Interviewer: Which surface does the binder cover?

Designer: A stretch of strands and loops in the first half of the target sequence shown, which comes from a Schistosoma WD-repeat-containing protein.

Interviewer: The target is: MAPLTTTVDQYKLSSLPTDGVTAVRFQPGKAAPQFLVASSWDCTVRIYDVASGSQRLFYQHSTPVLDTAFSDTVHVVSGSLDGELKLFDCNTNQSKFCTIE

The starting minibinder is: RFRRRRVSALFIARLPDGRPFVIVANEEVEDDDDDVRDFRIIHRIGGRNTVYEFELVADDDRRRYDLRARDSDDDDDVREVERILERFLEFLRR

A model of the two together, with the target as the first chain:
Amino acid sequence: MAPLTTTVDQYKLSSLPTDGVTAVRFQPGKAAPQFLVASSWDCTVRIYDVASGSQRLFYQHSTPVLDTAFSDTVHVVSGSLDGELKLFDCNTNQSKFCTIE
Amino acid sequence: RFRRRRVSALFIARLPDGRPFVIVANEEVEDDDDDVRDFRIIHRIGGRNTVYEFELVADDDRRRYDLRARDSDDDDDVREVERILERFLEFLRR
Repeated sequence: MAPLTTTVDQYKLSSLPTDGVTAVRFQPGKAAPQFLVASSWDCTVRIYDVASGSQRLFYQHSTPVLDTAFSDTVHVVSGSLDGELKLFDCNTNQSKFCTIE
Repeated sequence: RFRRRRVSALFIARLPDGRPFVIVANEEVEDDDDDVRDFRIIHRIGGRNTVYEFELVADDDRRRYDLRARDSDDDDDVREVERILERFLEFLRR
């Protein structure tokens, strides 16, 4: 058999955004990331488990989300079209409005 | 000015050594009649996120793909990403 198989694309994500994806970023750190975050024109920020492709968490903005990133291993920051900023805590599954300049 | 957006597709794929990367397929239509679809591959090397971006440009009856790496080490990883992308694009052609 082939010693090096490149069949790798079985990890379709389980809850795809319904409009264009604006940003995707992996969880930071030196180990393999456990999560990734995606922002979308459908006003959502979704957090996926990398190993399974399952959506674990999500939250919404009032307008399309234009960018998102992990601010550390357990927090996600996101910004939307109307200037709304949110900080999401993956441990508590809660988001707050931010006024970061 | 106006914006046109299309439904995106989102896949997680893995290099042969198990490192994950993400294929993002967005489609934006420009004013010319060519369809342009942006593909973004995001994977992690050495504890950092590395983004490969490439553009799907339709010419004649064939779609052409250009790979543009931003922070790539551009040797073996780029080749493996291109192989995976080709298989992904075969899936999309259906």

What is the evidence?

Designer: Structures and binding changes alike are computer predictions, with nothing measured in the lab. Each trial mutates the current lead, the best binder so far.

Interviewer: Rate Arg14→Leu with Asn26→Leu: helps, hurts, or neutral?

Designer: Hurts, in the prediction. Arg14, on the binder's first strand, only grazes the target, while Asn26, on the second, hydrogen-bonds to the backbone of target Val21. Leucine's side chain cannot do that, but the mutant has no reliable pose, so the cause is uncertain.

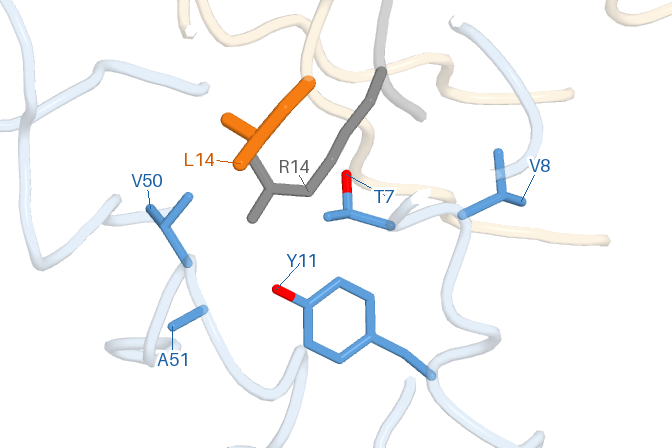
Arg14→Leu near target Tyr11, Val50 and Ala51, with the old side chain gray, the new one orange and target residues blue. Throughout, dashed lines are the polar contacts of just the one model drawn; the text follows the consensus of the predictions, so the two can differ.

Interviewer: How does binding shift, if at all, with Ser8→Ile and Leu10→Met?

Designer: Predicted binding hardly shifts, so neither stays. On the first strand, Ile8 gives up serine's hydrogen bond to the backbone of target Asp19. Met10 trades target Tyr48 for Pro17 and pairs backbones with target Leu13. Gains and losses may cancel.

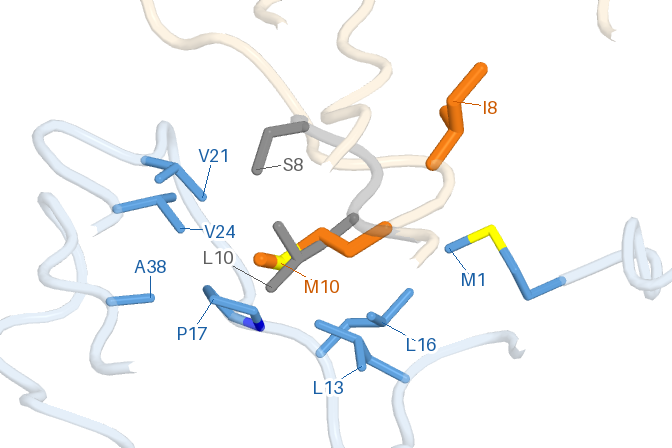
Ser8→Ile and Leu10→Met with target Leu13, Leu16 and Pro17.

Interviewer: Is combining Ser8→Ile, Phe11→Trp and Asn26→Gln deleterious?

Designer: No, it is predicted to be advantageous, and all three enter the lead. Phe11 rests on target Lys12 alone, whereas tryptophan's larger ring also covers target Gln10 and Tyr11. Gln26 preserves the bond to target Val21, and Ile8 makes little contact. The wider coverage plausibly helps, though no mutation is isolated.

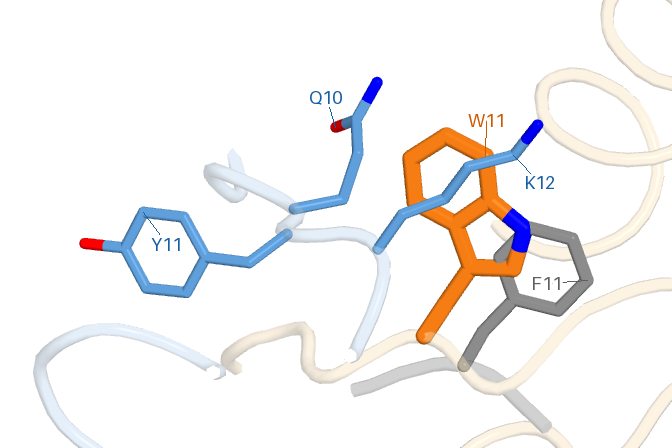
Phe11→Trp beside target Gln10, Tyr11 and Lys12.

Interviewer: Does Leu10→Met with Pro16→Arg bind more tightly than the current lead?

Designer: No, modelled binding is essentially unchanged, and the lead stands. Met10 keeps target Leu13, Leu16 and Pro17 but loses Tyr48. Arg16, in a loop, merely brushes target Thr6, and binder Trp11 loses some packing.

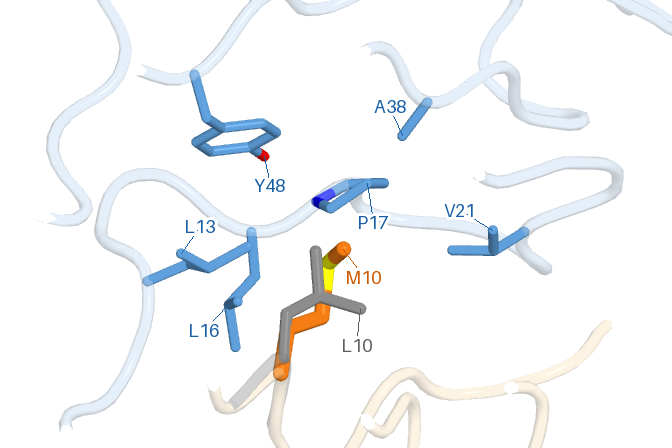
Leu10→Met among target Leu13, Leu16, Pro17 and Tyr48.

Interviewer: How would you rate Ala9→Glu, Pro20→Leu and Arg87→Glu together?

Designer: They help, by prediction, and carry forward. On the helix, Arg87 scarcely reaches the target, but Glu87 hydrogen-bonds to target Thr5 and the backbone of Thr6 and Thr7. Leu20, on the second strand, adds target Val50 to its hydrophobic contacts with Phe26 and Pro33, while Glu9 stays peripheral. Either gain could matter.

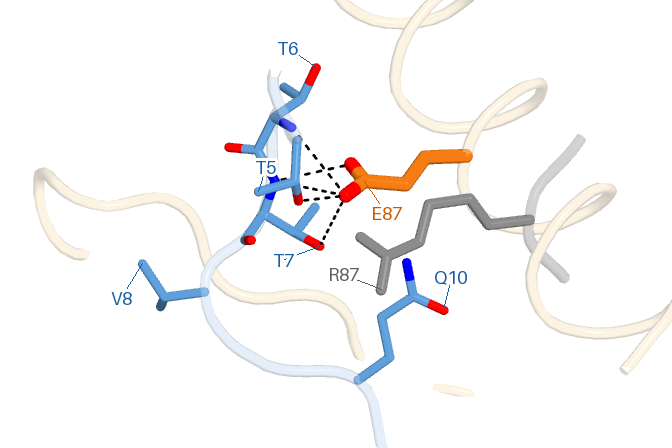
Arg87→Glu beside target Thr5, Thr6 and Thr7.

Interviewer: Can you tell me how binding shifts with Ile8→Leu and Leu10→Trp?

Designer: It shifts downward in the model, so both are dropped. Position 8 still just skims target Leu16. Trp10 adds target Ala38 and Tyr48, yet binder Val24 loses target Val24. The bulky ring may push neighboring surfaces apart.

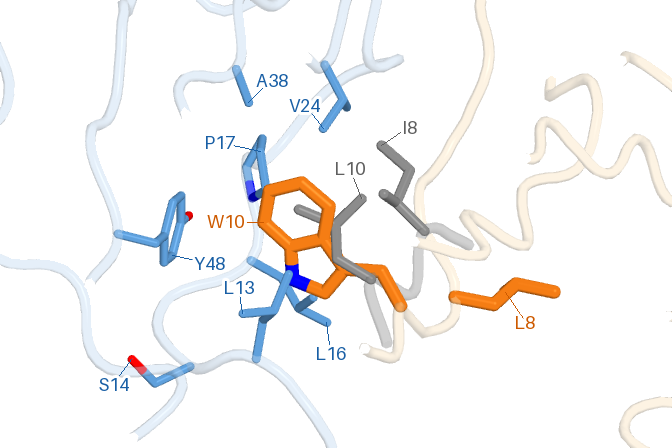
Ile8→Leu and Leu10→Trp near target Leu16, Ala38 and Tyr48.

Interviewer: Are Ala13→Trp and Pro16→Arg deleterious?

Designer: No, the prediction improves, and both are kept. Ala13, on the first strand, hardly reaches the target, whereas tryptophan lies against target Thr7 and Gln10. Arg16 contacts target Val8, as proline does. That suggests tryptophan supplies useful surface, without proving it.

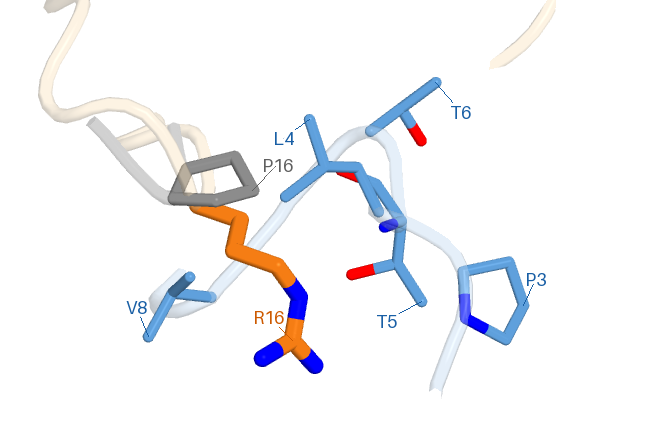
Pro16→Arg near target Thr6 and Val8.

Interviewer: Does Leu10→Met with Ile42→Val bind more tightly than the current lead?

Designer: Yes, it is predicted to, and becomes the lead. Met10 keeps target Leu13 and Leu16, and Val42, on the third strand, keeps target Val24 and Phe26. Small packing gains appear elsewhere while a salt bridge disappears, so the contacts offer no clear explanation.

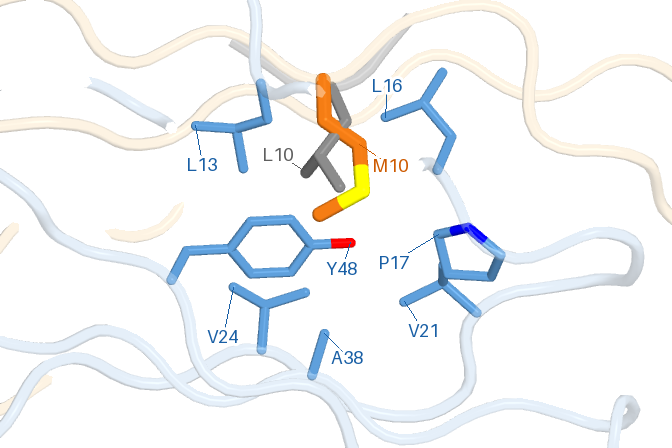
Leu10→Met beside target Leu13 and Leu16.

Interviewer: Rate Met10→Leu, Gln26→Arg and Glu87→Asp together.

Designer: They hurt predicted binding and are discarded. Leu10 keeps methionine's contacts, and Asp87 settles against target Leu4. Arg26 loses glutamine's hydrogen bond to target Val21, perhaps because the longer, charged side chain fits poorly there.

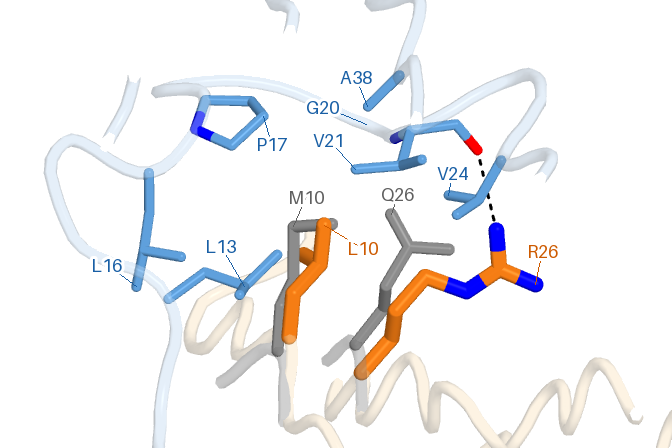
Met10→Leu and Gln26→Arg near target Leu13, Leu16 and Val21.

Interviewer: Which way, if any, does binding shift with Phe2→Leu, Leu15→Pro and Val42→Pro?

Designer: Sharply downward, in the prediction, so none stays. Leu2, in a loop, still meets target Trp41. Pro15 loses target Thr7, and Pro42 loses target Val24 and Phe26. Proline lacks a backbone hydrogen-bond donor and probably distorts these strands.

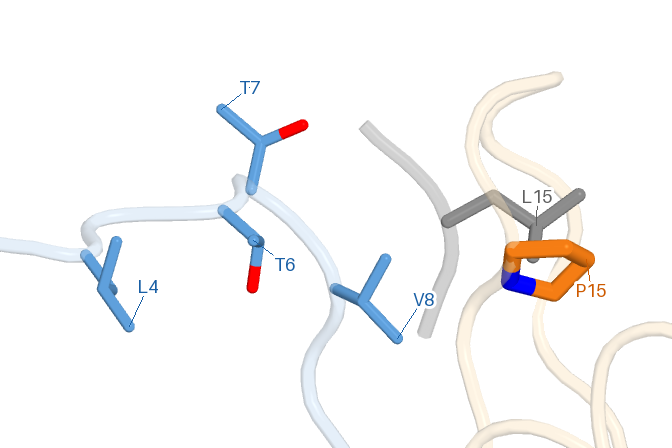
Leu15→Pro near target Thr6, Thr7 and Val8.

Interviewer: Is the set Leu15→Phe, Val22→Ala and Asp61→Ser deleterious?

Designer: No, it is modelled as advantageous and joins the lead. Phe15 spans target Thr6 and Thr7, where leucine reaches only Thr7. Ala22, on the second strand, keeps target Phe26 and Leu36 but loses Val24. Loop position 61 makes no lasting contact either way. The credit cannot be divided.

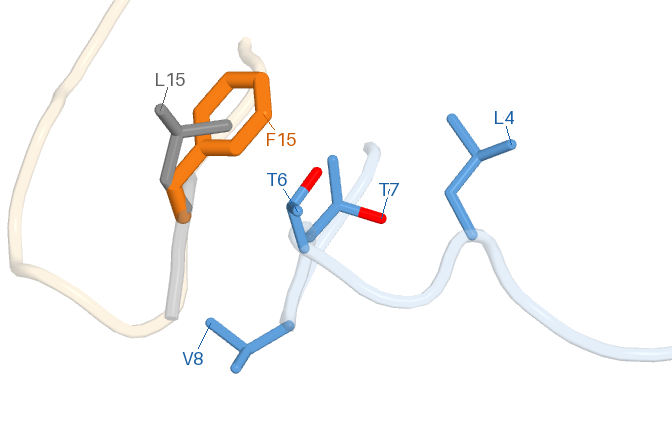
Leu15→Phe beside target Thr6 and Thr7.

Interviewer: Does Arg44→Leu with Ile84→Val bind more tightly than the current lead?

Designer: No, expected binding is weaker, and the lead stands. Arg44, on the third strand, lies against target Phe26 and Pro33 and hydrogen-bonds to the backbone of target Gln27, Pro28, Gly29 and Ala31. Leucine loses all of this. Helix position 84 is off the interface, so losing arginine is the likelier cause.

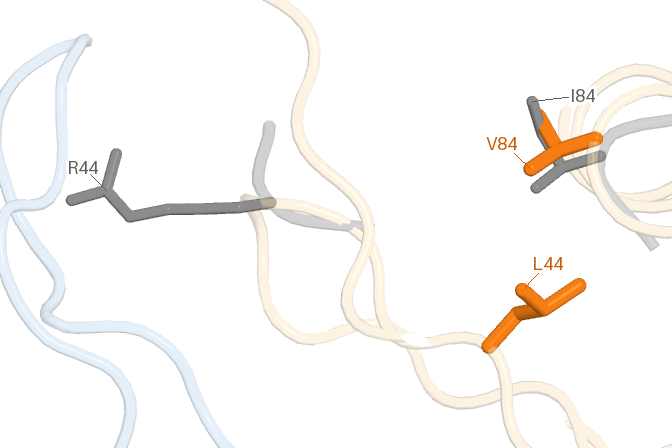
Arg44→Leu and Ile84→Val, with the old binder overlaid on the new pose and no target residue near enough to draw.

Interviewer: Phe15→Leu with Phe21→Tyr: helps, hurts, or neutral?

Designer: Neutral, by prediction, so the lead is unchanged. Leu15 gives up target Thr6, and either ring at second-strand position 21 only grazes target Phe26. The extra reach of Phe15 therefore looks dispensable, unless tyrosine compensates.

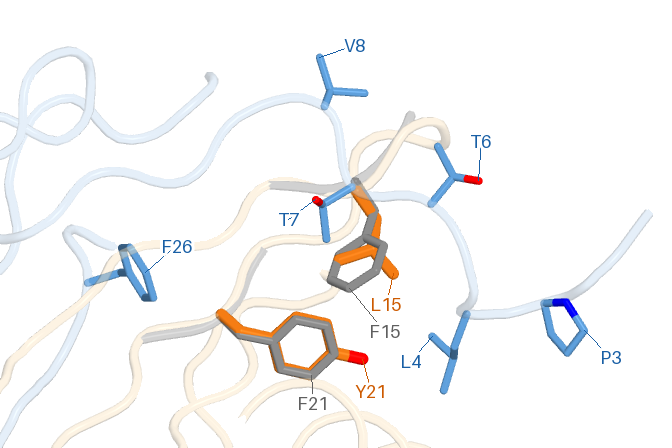
Phe15→Leu and Phe21→Tyr with target Thr6, Thr7 and Phe26.

Interviewer: How does binding respond to Phe39→Ala and Asp77→Val?

Designer: It shifts far downward in the model, and both are dropped. Neither position, on the third strand and the helix respectively, holds a target contact before or after. Contacts don't explain this, though removing a large aromatic could weaken the binder's own fold.

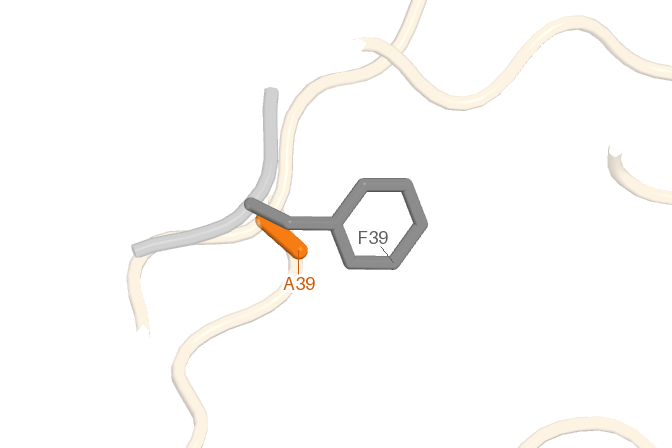
Phe39→Ala, with no target residue near enough to draw.

Interviewer: Are Leu20→Ala, Gln26→Val and Phe91→Val deleterious together?

Designer: Yes, severely so in the prediction, and none is kept. Ala20 retains target Phe26 but loses Pro33, Val26 lets go of target Val21, and Val91, on the helix, no longer reaches target Gln10. Shortening side chains at separate sites plausibly compounds the damage.

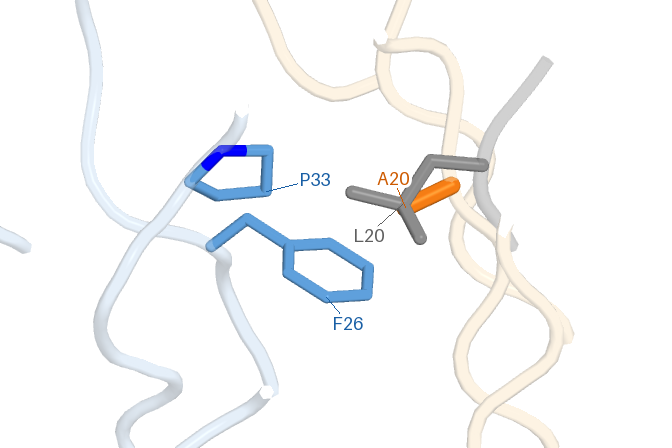
Leu20→Ala beside target Phe26 and Pro33.

Interviewer: Does Arg14→Val with Phe21→His bind more tightly than the current lead?

Designer: No, computed binding is much weaker, so the lead stands. Arg14 now pairs backbones with target Val8 and Asp9 and forms a salt bridge to Asp9. Valine keeps the pairing and adds packing, but has no charge for the bridge. His21 still only skims target Phe26, though it might disturb the binder internally.

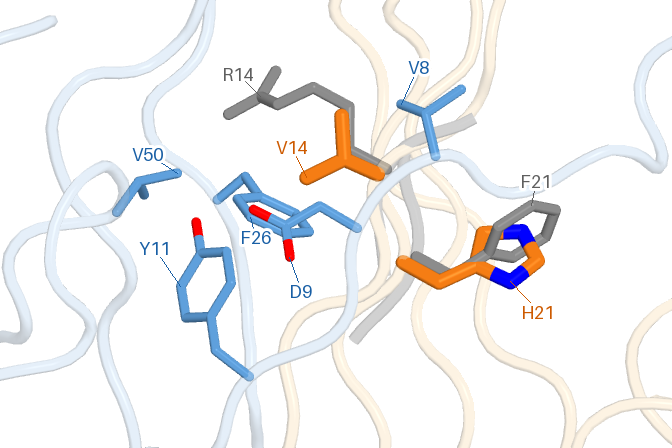
Arg14→Val and Phe21→His with target Val8, Asp9 and Phe26.

Interviewer: Rate Arg1→Leu, Trp11→His and Trp13→Leu together.

Designer: They hurt, in the model, and are set aside. His11 keeps target Lys12 but loses Gln10 and Tyr11, much as phenylalanine covers only Lys12. Leu13 still meets target Gln10, and terminal Leu1 loses a faint contact with target Trp41. The smaller ring at 11 is a reasonable suspect.

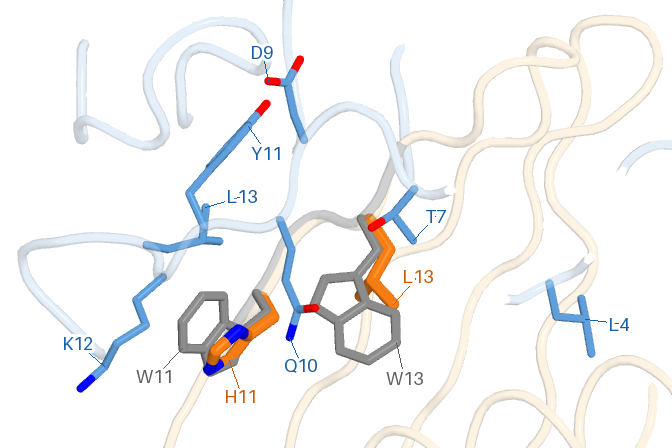
Trp11→His and Trp13→Leu beside target Gln10, Tyr11 and Lys12.

Interviewer: How does binding shift, if at all, with Phe15→Trp, Arg16→Lys and Phe21→Trp?

Designer: Predicted binding falls steeply, and none carries forward. Trp15 moves from target Thr6 and Thr7 to Val8, and Lys16 loses arginine's backbone pairing with target Thr6. Trp21 gains packing around target Phe26 and Pro33, but binder Arg14 unpairs from target Val8. The added bulk may pull the paired strands out of alignment.

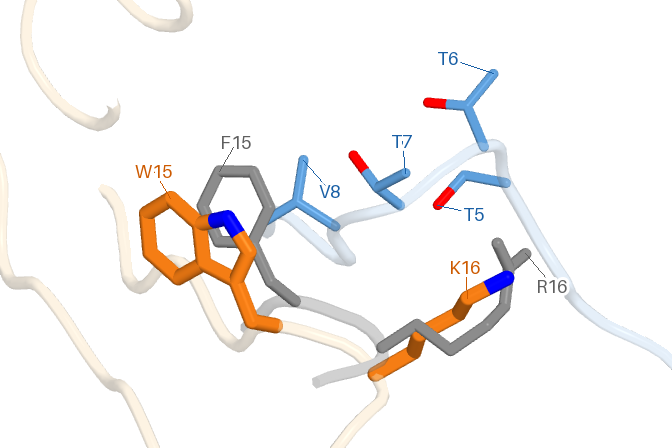
Phe15→Trp and Arg16→Lys beside target Thr6, Thr7 and Val8.

Interviewer: Is Phe21→Asn with Arg40→Lys deleterious?

Designer: Yes, it is predicted to be, and the lead stays. Lys40, on the third strand, preserves arginine's hydrogen bond to the backbone of target Thr22 and adds packing. Asn21 remains marginal, while binder Ile12 loses target Leu36. The cause is unclear, though position 21 may support the binder's fold.

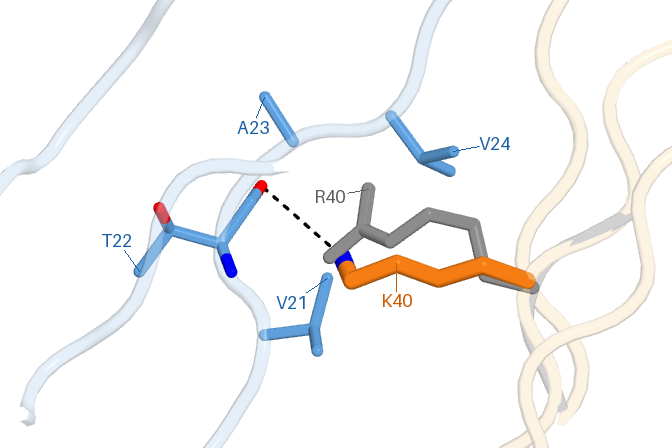
Arg40→Lys beside target Val21 and Thr22.

Interviewer: Which design is best overall?

Designer: The lead formed by adding Leu15→Phe, Val22→Ala and Asp61→Ser. It is predicted to bind far better than the start, with a confidently modelled interface.

Its sequence is: RFRRRRVIEMWIWRFRDGRLFAIVAQEEVEDDDDDVRDFRIVHRIGGRNTVYEFELVADDSRRRYDLRARDSDDDDDVREVERILEEFLEFLRR

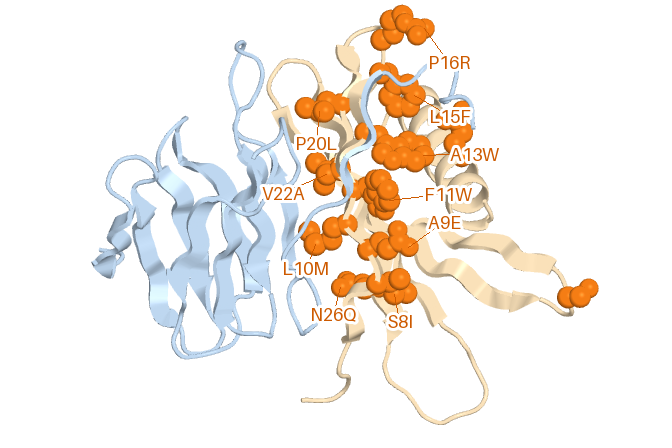
The final complex, with the target pale blue, the binder pale orange and side chains that differ from the start as orange spheres.

Interviewer: What does this target want from a binder?

Designer: The predictions favor a first strand and adjoining loop that pair backbones with the target between Thr6 and Leu13. Along it, they favor methionine or leucine at binder position 10 against target Leu13 and Leu16, tryptophan at 11 across target Gln10 to Lys12, and isoleucine at 12 reaching target Leu36. A large side chain at 13, arginine at 14 for target Asp9, and phenylalanine or leucine at 15 complete that edge.

Binder positions 20, 22 and 42 suit small to medium hydrophobic side chains around target Phe26. The exposed target backbone appears to want polar partners: an amide at binder position 26 for target Val21, and arginine at 44 for the loop from target Gln27 to Ala31.

The predictions disfavor strand prolines at 15 and 42, tryptophan at 10 or 15, and stripping the binder's phenylalanines at 21, 39 and 91 down to smaller side chains. Because mutations come in groups, each of these preferences remains an inference.